The surface of human papillomavirus 13 protein E6 covered by this 86-residue minibinder had two parts: one face of a helix, and an adjoining, largely hydrophobic patch of strand and loop residues. A model predicted every structure and outcome described here, and none was tested experimentally.

Target sequence: MESANASTPAKTIDQLCKECNLSMHSLQILCVFCRKTLSTAEVYAFQYKSLYIVWRGQFPFAACACCLEIQGKINQFRHFDFAGFAVTVEEDTKQSILDVLIRCYLCHKPLCEVEKLRHILQKARFIKLNSSWKGRCFHCWSSCMENILP

Starting binder sequence: PSREELIEMVLQQMKDLLENSKDEEVRKFIRFLLEIFPLMIKQLSKEKLEIALEILRNFRNNPEGFLKFFQEVMGVDEWDIIFQAN

Modelled complex:
């Protein structure tokens, strides 16, 4: 059981590991949804996706890959607002499409520049879910969702 | 019944509800459940499958009961916390 930092709790797995003098390879952390321990690959993926730890009291939780996908589909079902092209995203956020953080709605990875460009070139829409714009990464591109279908 | 038999029974109950329901909001919800079902069974115990089947069989009389069960099992309230910083 790690002691919580007296000033602020860690936001990321990397910060947690640094503060507790642990490696990511050896970290034991539970999924907040299913309470199963993340595999080492899932720990690295969670950090790679720049997702934030959830604290329940003094206990940190992350999310496993299966639960992230489930929660992405639930979020789209519950919180879909509208869909729009890059120009709509830019007008809504007052940012260039390249500067706005857009995550994949299924795997939650931040989209890179090329993934954003693919939406523009292939006339695919981004979707706004609960005040956040989302899109599709290369891996999840073939997913077909009823409320964003072209 | 075995876990595999329960999975088939739950799946069939959802398909029957979709085929027999005239309420478009119910049909939309059942289609969503069918879409995520392959992922859901990875997270559901045999006991939870038994409960899901019973609630689905009574869906017409108590659709709120299934929604509440779904929300509790899938941890829907935890979602907003993990992503609030983005």
């Amino acid at each position: 059981m790690e002691s919580a930092n007296a000033s602020t709790p860690a936001k990321t797995i990397d910060q947690l590991c640094k503060e507790c003098n642990l490696s990511m390879h050896s970290l034991q952390i539970l999924c907040v949804f299913c309470r199963k321990t993340l595999s080492t690959a899932e720990v690295y993926a969670f950090q790679y996706k720049s997702l934030y730890i959830v604290w329940r009291g003094q206990f940190p939780f992350a999310a496993c890959a299966c639960c992230l996908e489930i929660q992405g589909k639930i979020n789209q079902f519950r919180h879909f607002d509208f869909a729009g092209f890059a120009v709509t995203v830019e007008e809504d956020t007052k940012q260039s499409i390249l500067d706005v953080l857009i995550r994949c709605y299924l795997c939650h990875k931040p989209l890179c520049e090329v993934e954003k460009l693919r939406h523009i070139l292939q006339k695919a829409r981004f979707i706004k879910l609960n005040s956040s714009w989302k899109g599709r990464c290369f891996h999840c591109w073939s997913s077909c969702m009823e409320n964003i279908l072209p | 019944p075995s876990r595999e038999e329960l999975i088939e029974m739950v799946l069939q109950q959802m398909k029957d509800l979709l085929e027999n329901s005239k309420d478009e909001e119910v049909r939309k919800f059942i289609r969503f459940l069918l879409e995520i079902f392959p992922l859901m069974i990875k997270q559901l115990s045999k006991e939870k499958l038994e409960i899901a089947l019973e609630i689905l069989r009574n869906f017409r009389n108590n659709p709120e009961g299934f929604l509440k069960f779904f929300q509790e099992v899938m941890g829907v309230d935890e979602w907003d916390i993990i992503f609030q910083a983005n």

In the starting design, binder helices 2 and 4 lay against target C66, I70, K73, I74 and F77. Binder helix 5 and the tail beyond it reached the adjoining patch, around target F33, L51, Y52, V54 and H108. Each variant was made from the running best, initially this design, and compared with it.

The variant with F32D and E35Y, both in helix 2, ranked far worse. Binder F32 had rested against target K73, I74 and F77, while binder E35 formed a salt bridge with that lysine. The model could not place the variant reliably. Putting a carboxylate on a hydrophobic surface and removing the charge pair were both plausible causes.

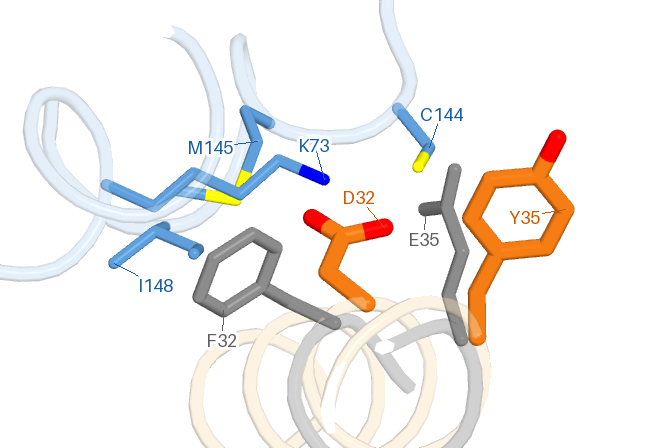
F32D and E35Y near target K73, M145 and I148, with the old binder laid onto the new pose, old side chains gray, new ones orange and target residues blue. Dashes in these pictures mark polar contacts in a single prediction; some don't hold up in repeat predictions, and the text doesn't count them.

E35I with L39S brought a large predicted loss. Binder L39 had covered target E69, I70 and K73, a surface that a small, polar serine would probably fill poorly. The salt-bridging glutamate was again removed, and no dependable pose emerged.

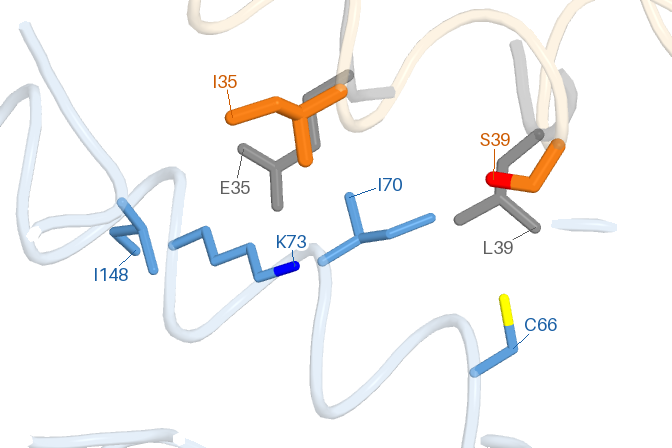
L39S and E35I beside target C66, I70 and K73, with the old binder superimposed on the new pose.

Predicted binding was reduced by F70R in helix 4 together with A85F in the tail. The original side chains had touched target I74 and Y52, respectively. Arginine may have been a poor partner for the nonpolar I74, or phenylalanine too bulky for the tail, but the placement was uncertain.

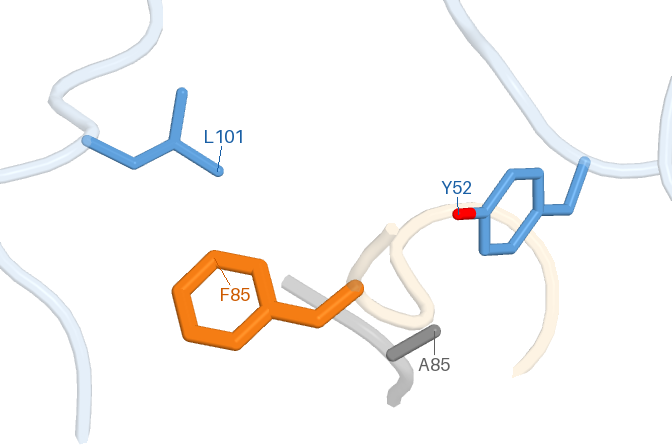
A85F with target Y52 and L101.

The modelled interface deteriorated sharply with K28A and L39K, both in helix 2. Binder K28 had only grazed target F77, whereas L39K put a positive charge at a position that had adjoined target K73. Repulsion was a possible explanation, although the pose was unreliable and neither replacement was tested alone.

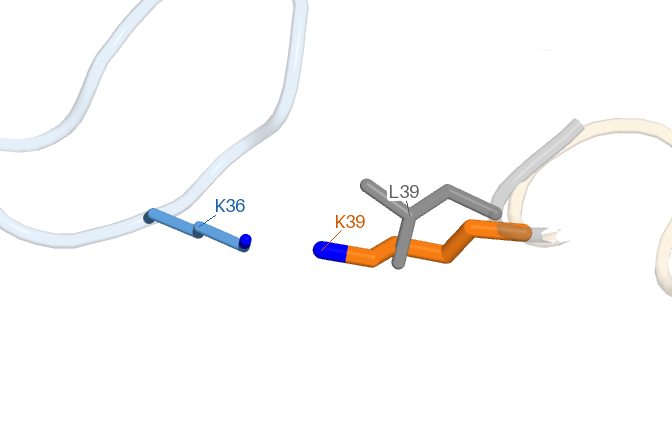
L39K and target K36, with the old binder overlaid on the new pose.

I82V and F83I, in helix 5, gave a large predicted gain, and both were carried forward. Binder I82 had contacted target F33 and V54, whereas the valine only brushed V54. Binder F83 had sat against target L51, L68 and H108; the isoleucine instead met target V54 and made a backbone-to-backbone hydrogen bond with target Y52. The binder shifted, bringing its I36 onto target I74 and its M40 onto target I70. The smaller side chains may together have let the backbone approach the target loop.

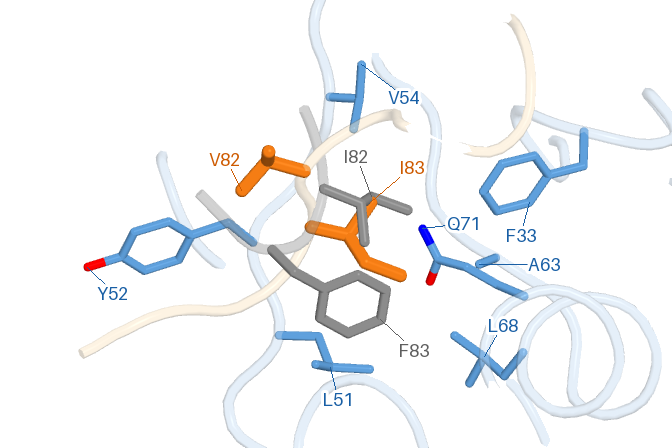
F83I and I82V among target F33, L51, Y52, V54 and L68.

A variant combining F32M with A85F was expected to be a much weaker binder. Flexible methionine replaced the ring lying on target K73, I74 and F77, and a bulky ring replaced the alanine beside target Y52. Either could have disturbed the fit, and no trustworthy pose was available to distinguish them.

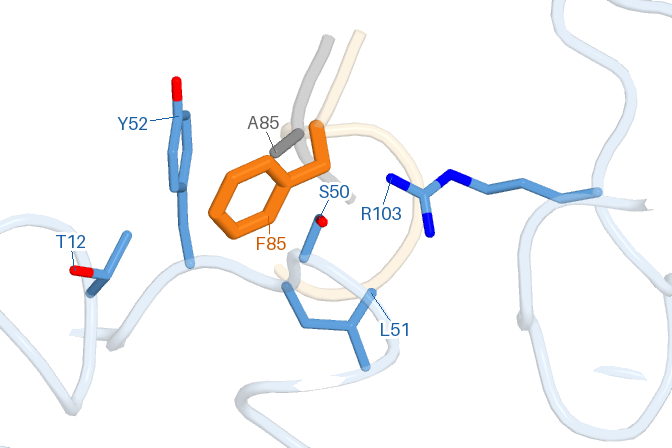
A85F near target L51, Y52 and R103.

F32L with Q43G ranked far worse. Leucine kept target K73 and F77 but exchanged target I74 for I148. Binder Q43 had touched target C34, whereas glycine made no lasting contact, and binder L39 lost target E69 and K73. A smaller side chain and a helix-weakening glycine may both have loosened helix 2.

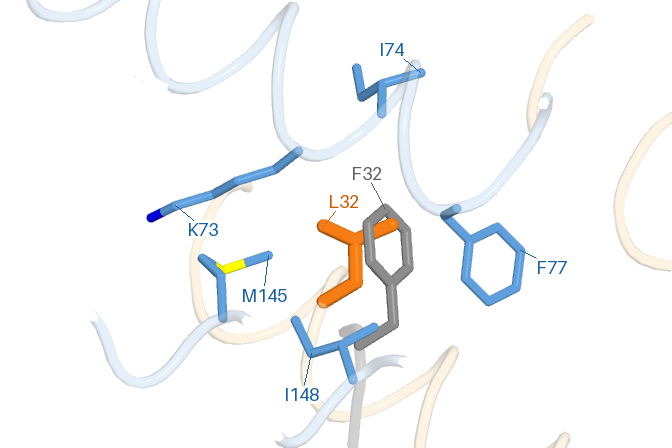
F32L with target K73, I74, F77 and I148.

I36W and E78M together greatly reduced predicted binding. Binder I36 had fitted against target I70 and I74, where tryptophan may have been too large, while binder E78 had only lightly touched target F33. The new contacts could not be assigned with confidence.

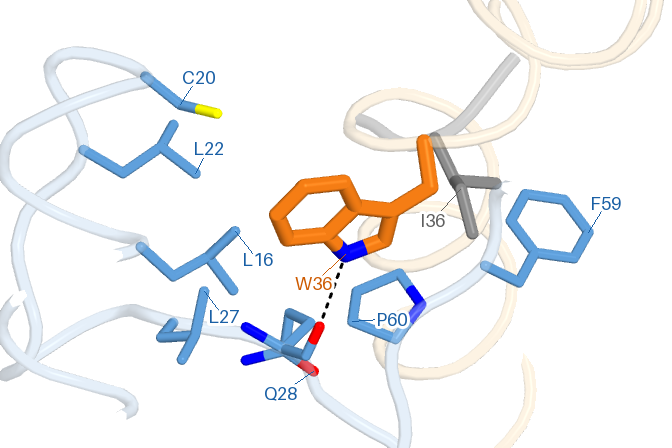
I36W with target L16, L22, L27 and F59, the old binder being laid onto the new pose.

Pairing F32I with D80Y produced a large predicted loss. Binder D80, in helix 5, had formed a salt bridge with target R78 and a hydrogen bond with target H79. Tyrosine could not preserve that charge pair, and isoleucine lacked the flat ring that had met target F77. The pose was too uncertain to apportion the loss.

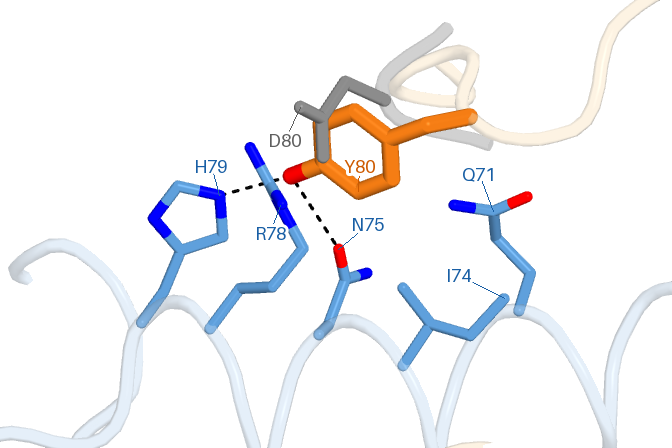
D80Y beside target N75, R78 and H79.

With Q43V and A85G, the modelled interface improved greatly, and this variant became the running best. Where glutamine had reached only target C34, valine nestled against target C34, C66 and C67, suggesting that a compact nonpolar group suited these cysteines. Glycine only skimmed target K11 and Y52, but may have freed the tail to adjust. The pose shifted: binder K42 gained a backbone hydrogen bond to target K36, and binder E35 lost its salt bridge with target K73. Neither replacement could be credited alone.

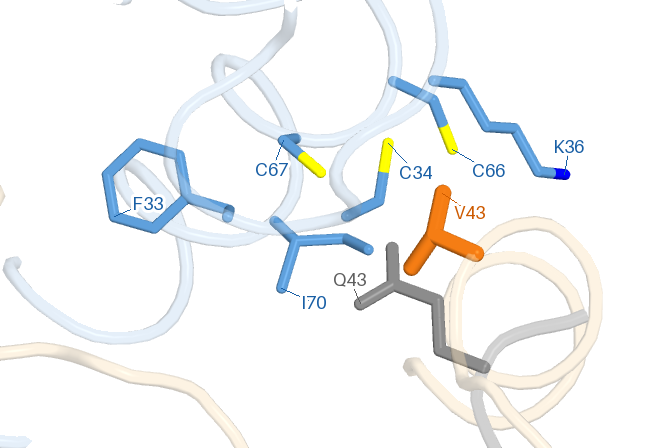
Q43V among target C34, K36, C66 and C67.

M74F with I81E ranked far worse. Binder M74, in helix 4, had contacted target I74 and made a backbone hydrogen bond to target Q71; phenylalanine lost both and lay against target I70. Glutamate kept the isoleucine's contact with target V54 and added a salt bridge with target R56. That charge pair apparently did not offset the losses along the target helix, whose F77 also parted from binder F29 and F70.

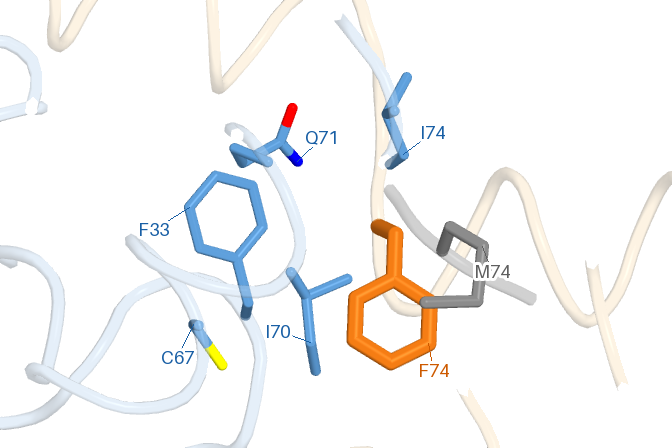
M74F with target I70, Q71 and I74.

The single replacement M74T reduced predicted binding. Threonine retained both the backbone hydrogen bond to target Q71 and the contact with target I74, so its own contacts did not explain the result. Nearby, binder F70 lost target F77 and R78, perhaps because the short, branched side chain altered the seating of helix 4.

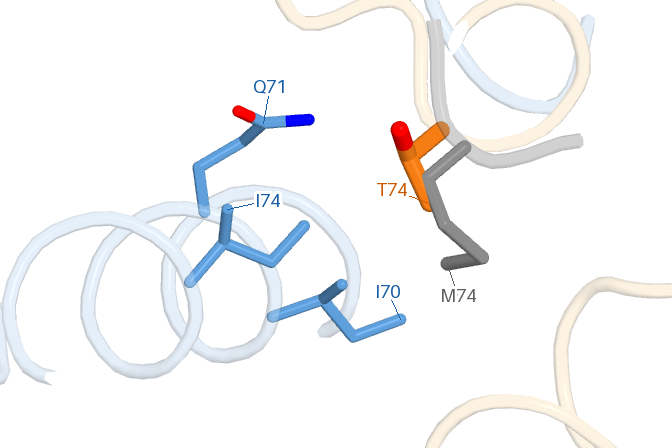
M74T beside target I70, Q71 and I74.

K28R combined with Q84N gave a predicted loss. Binder K28 had touched target P150, whereas arginine lay on target F77 and hydrogen-bonded to its backbone. Asparagine, like the glutamine it replaced, scarcely met target Y52. Binder F70 lost target I74 and F77, so the arginine may have competed with it for this surface.

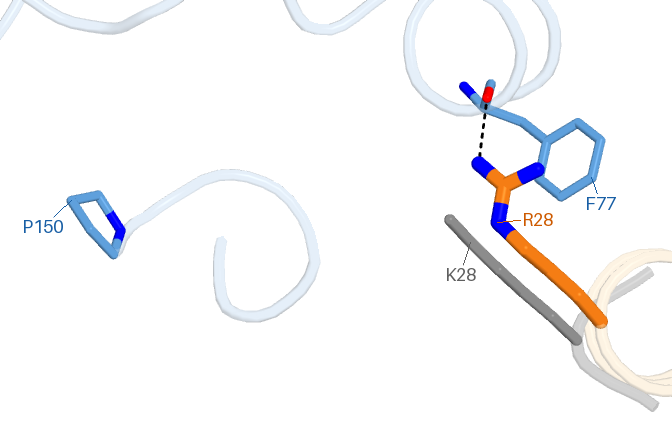
K28R with target F77 and P150.

The variant carrying F32W and V82W was expected to be a weaker binder. Binder W32 kept target K73, I74 and F77. Binder V82 by then sat against target F33, F46 and L51 and paired its backbone with target Y52; tryptophan gave up only F46 and added target V54, L68 and H108. However, binder V43, W79 and I83 lost packing against target C34, L68 and R103, respectively, suggesting that the extra bulk unseated other side chains.

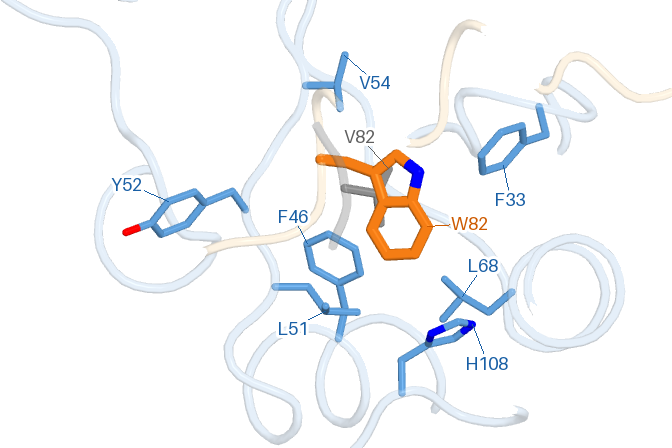
V82W among target F33, F46, L51, Y52, L68 and H108.

Q84M left predicted binding essentially unchanged and was not kept. Methionine remained at the fringe of target Y52 and added only a glancing contact with target S132, probably burying too little surface to matter.

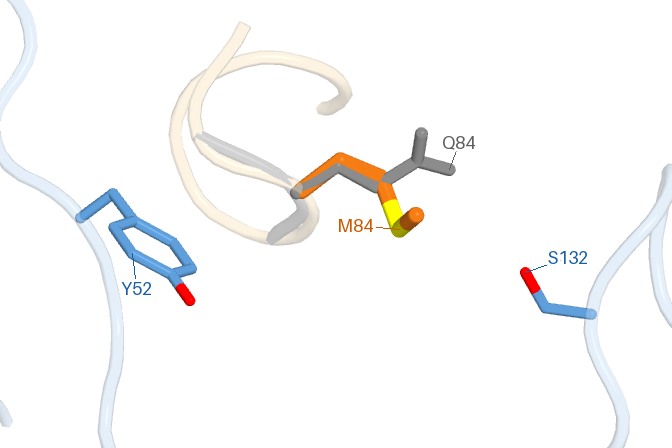
Q84M near target Y52 and S132.

Q84N alone ranked slightly better and was retained. Its marginal contact with target Y52 matched that of glutamine and offered no direct explanation, although binder V43 gained target I70 and binder W79 gained target F33. This result pointed to K28R as the source of the loss when the two were combined.

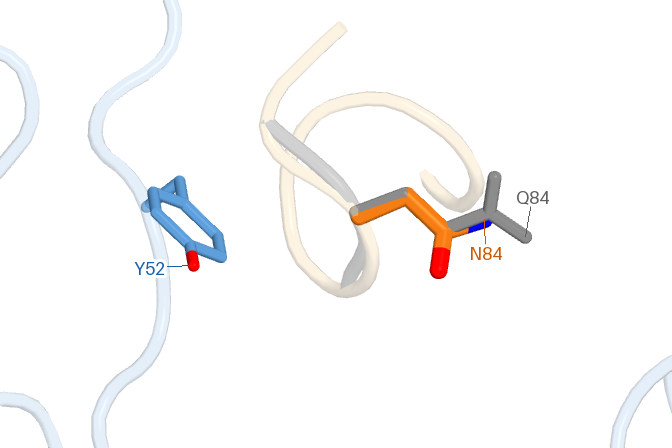
Q84N beside target Y52.

The best design overall thus carried Q43V, I82V, F83I, Q84N and A85G. It ranked far better than the start, and its interface was predicted with confidence.

Final binder sequence: PSREELIEMVLQQMKDLLENSKDEEVRKFIRFLLEIFPLMIKVLSKEKLEIALEILRNFRNNPEGFLKFFQEVMGVDEWDIVINGN

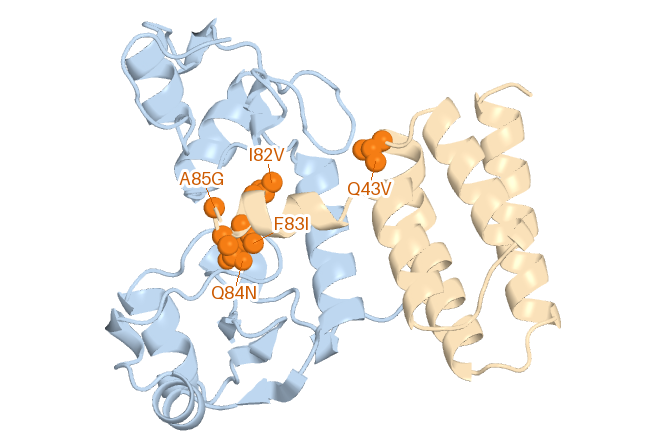
The whole final complex, with the target pale blue, the binder pale orange and side chains that differ from the start as orange spheres.

Along the target helix, the predictions favored hydrophobic cover: binder F29, F32 and F70 around target F77, binder I36 and L39 against target K73, and binder M74 on target I74. They also favored a compact valine at binder position 43, against the target cysteines. Every variant that altered binder position 32, 36, 39, 70 or 74 ranked worse, although only M74T was tested alone.

On the adjoining patch, the favored design placed binder W79 against target F33, L68 and H108, binder I81 on target V54, and binder E78 opposite target R56. Modest, branched side chains at binder positions 82 and 83 accompanied backbone hydrogen bonds to target Y52 and R103, and small residues followed in the tail. The predictions argued against adding bulk at occupied sites, replacing hydrophobic contacts with polar or charged groups, and accepting a new salt bridge or hydrogen bond at the expense of packing on the target helix.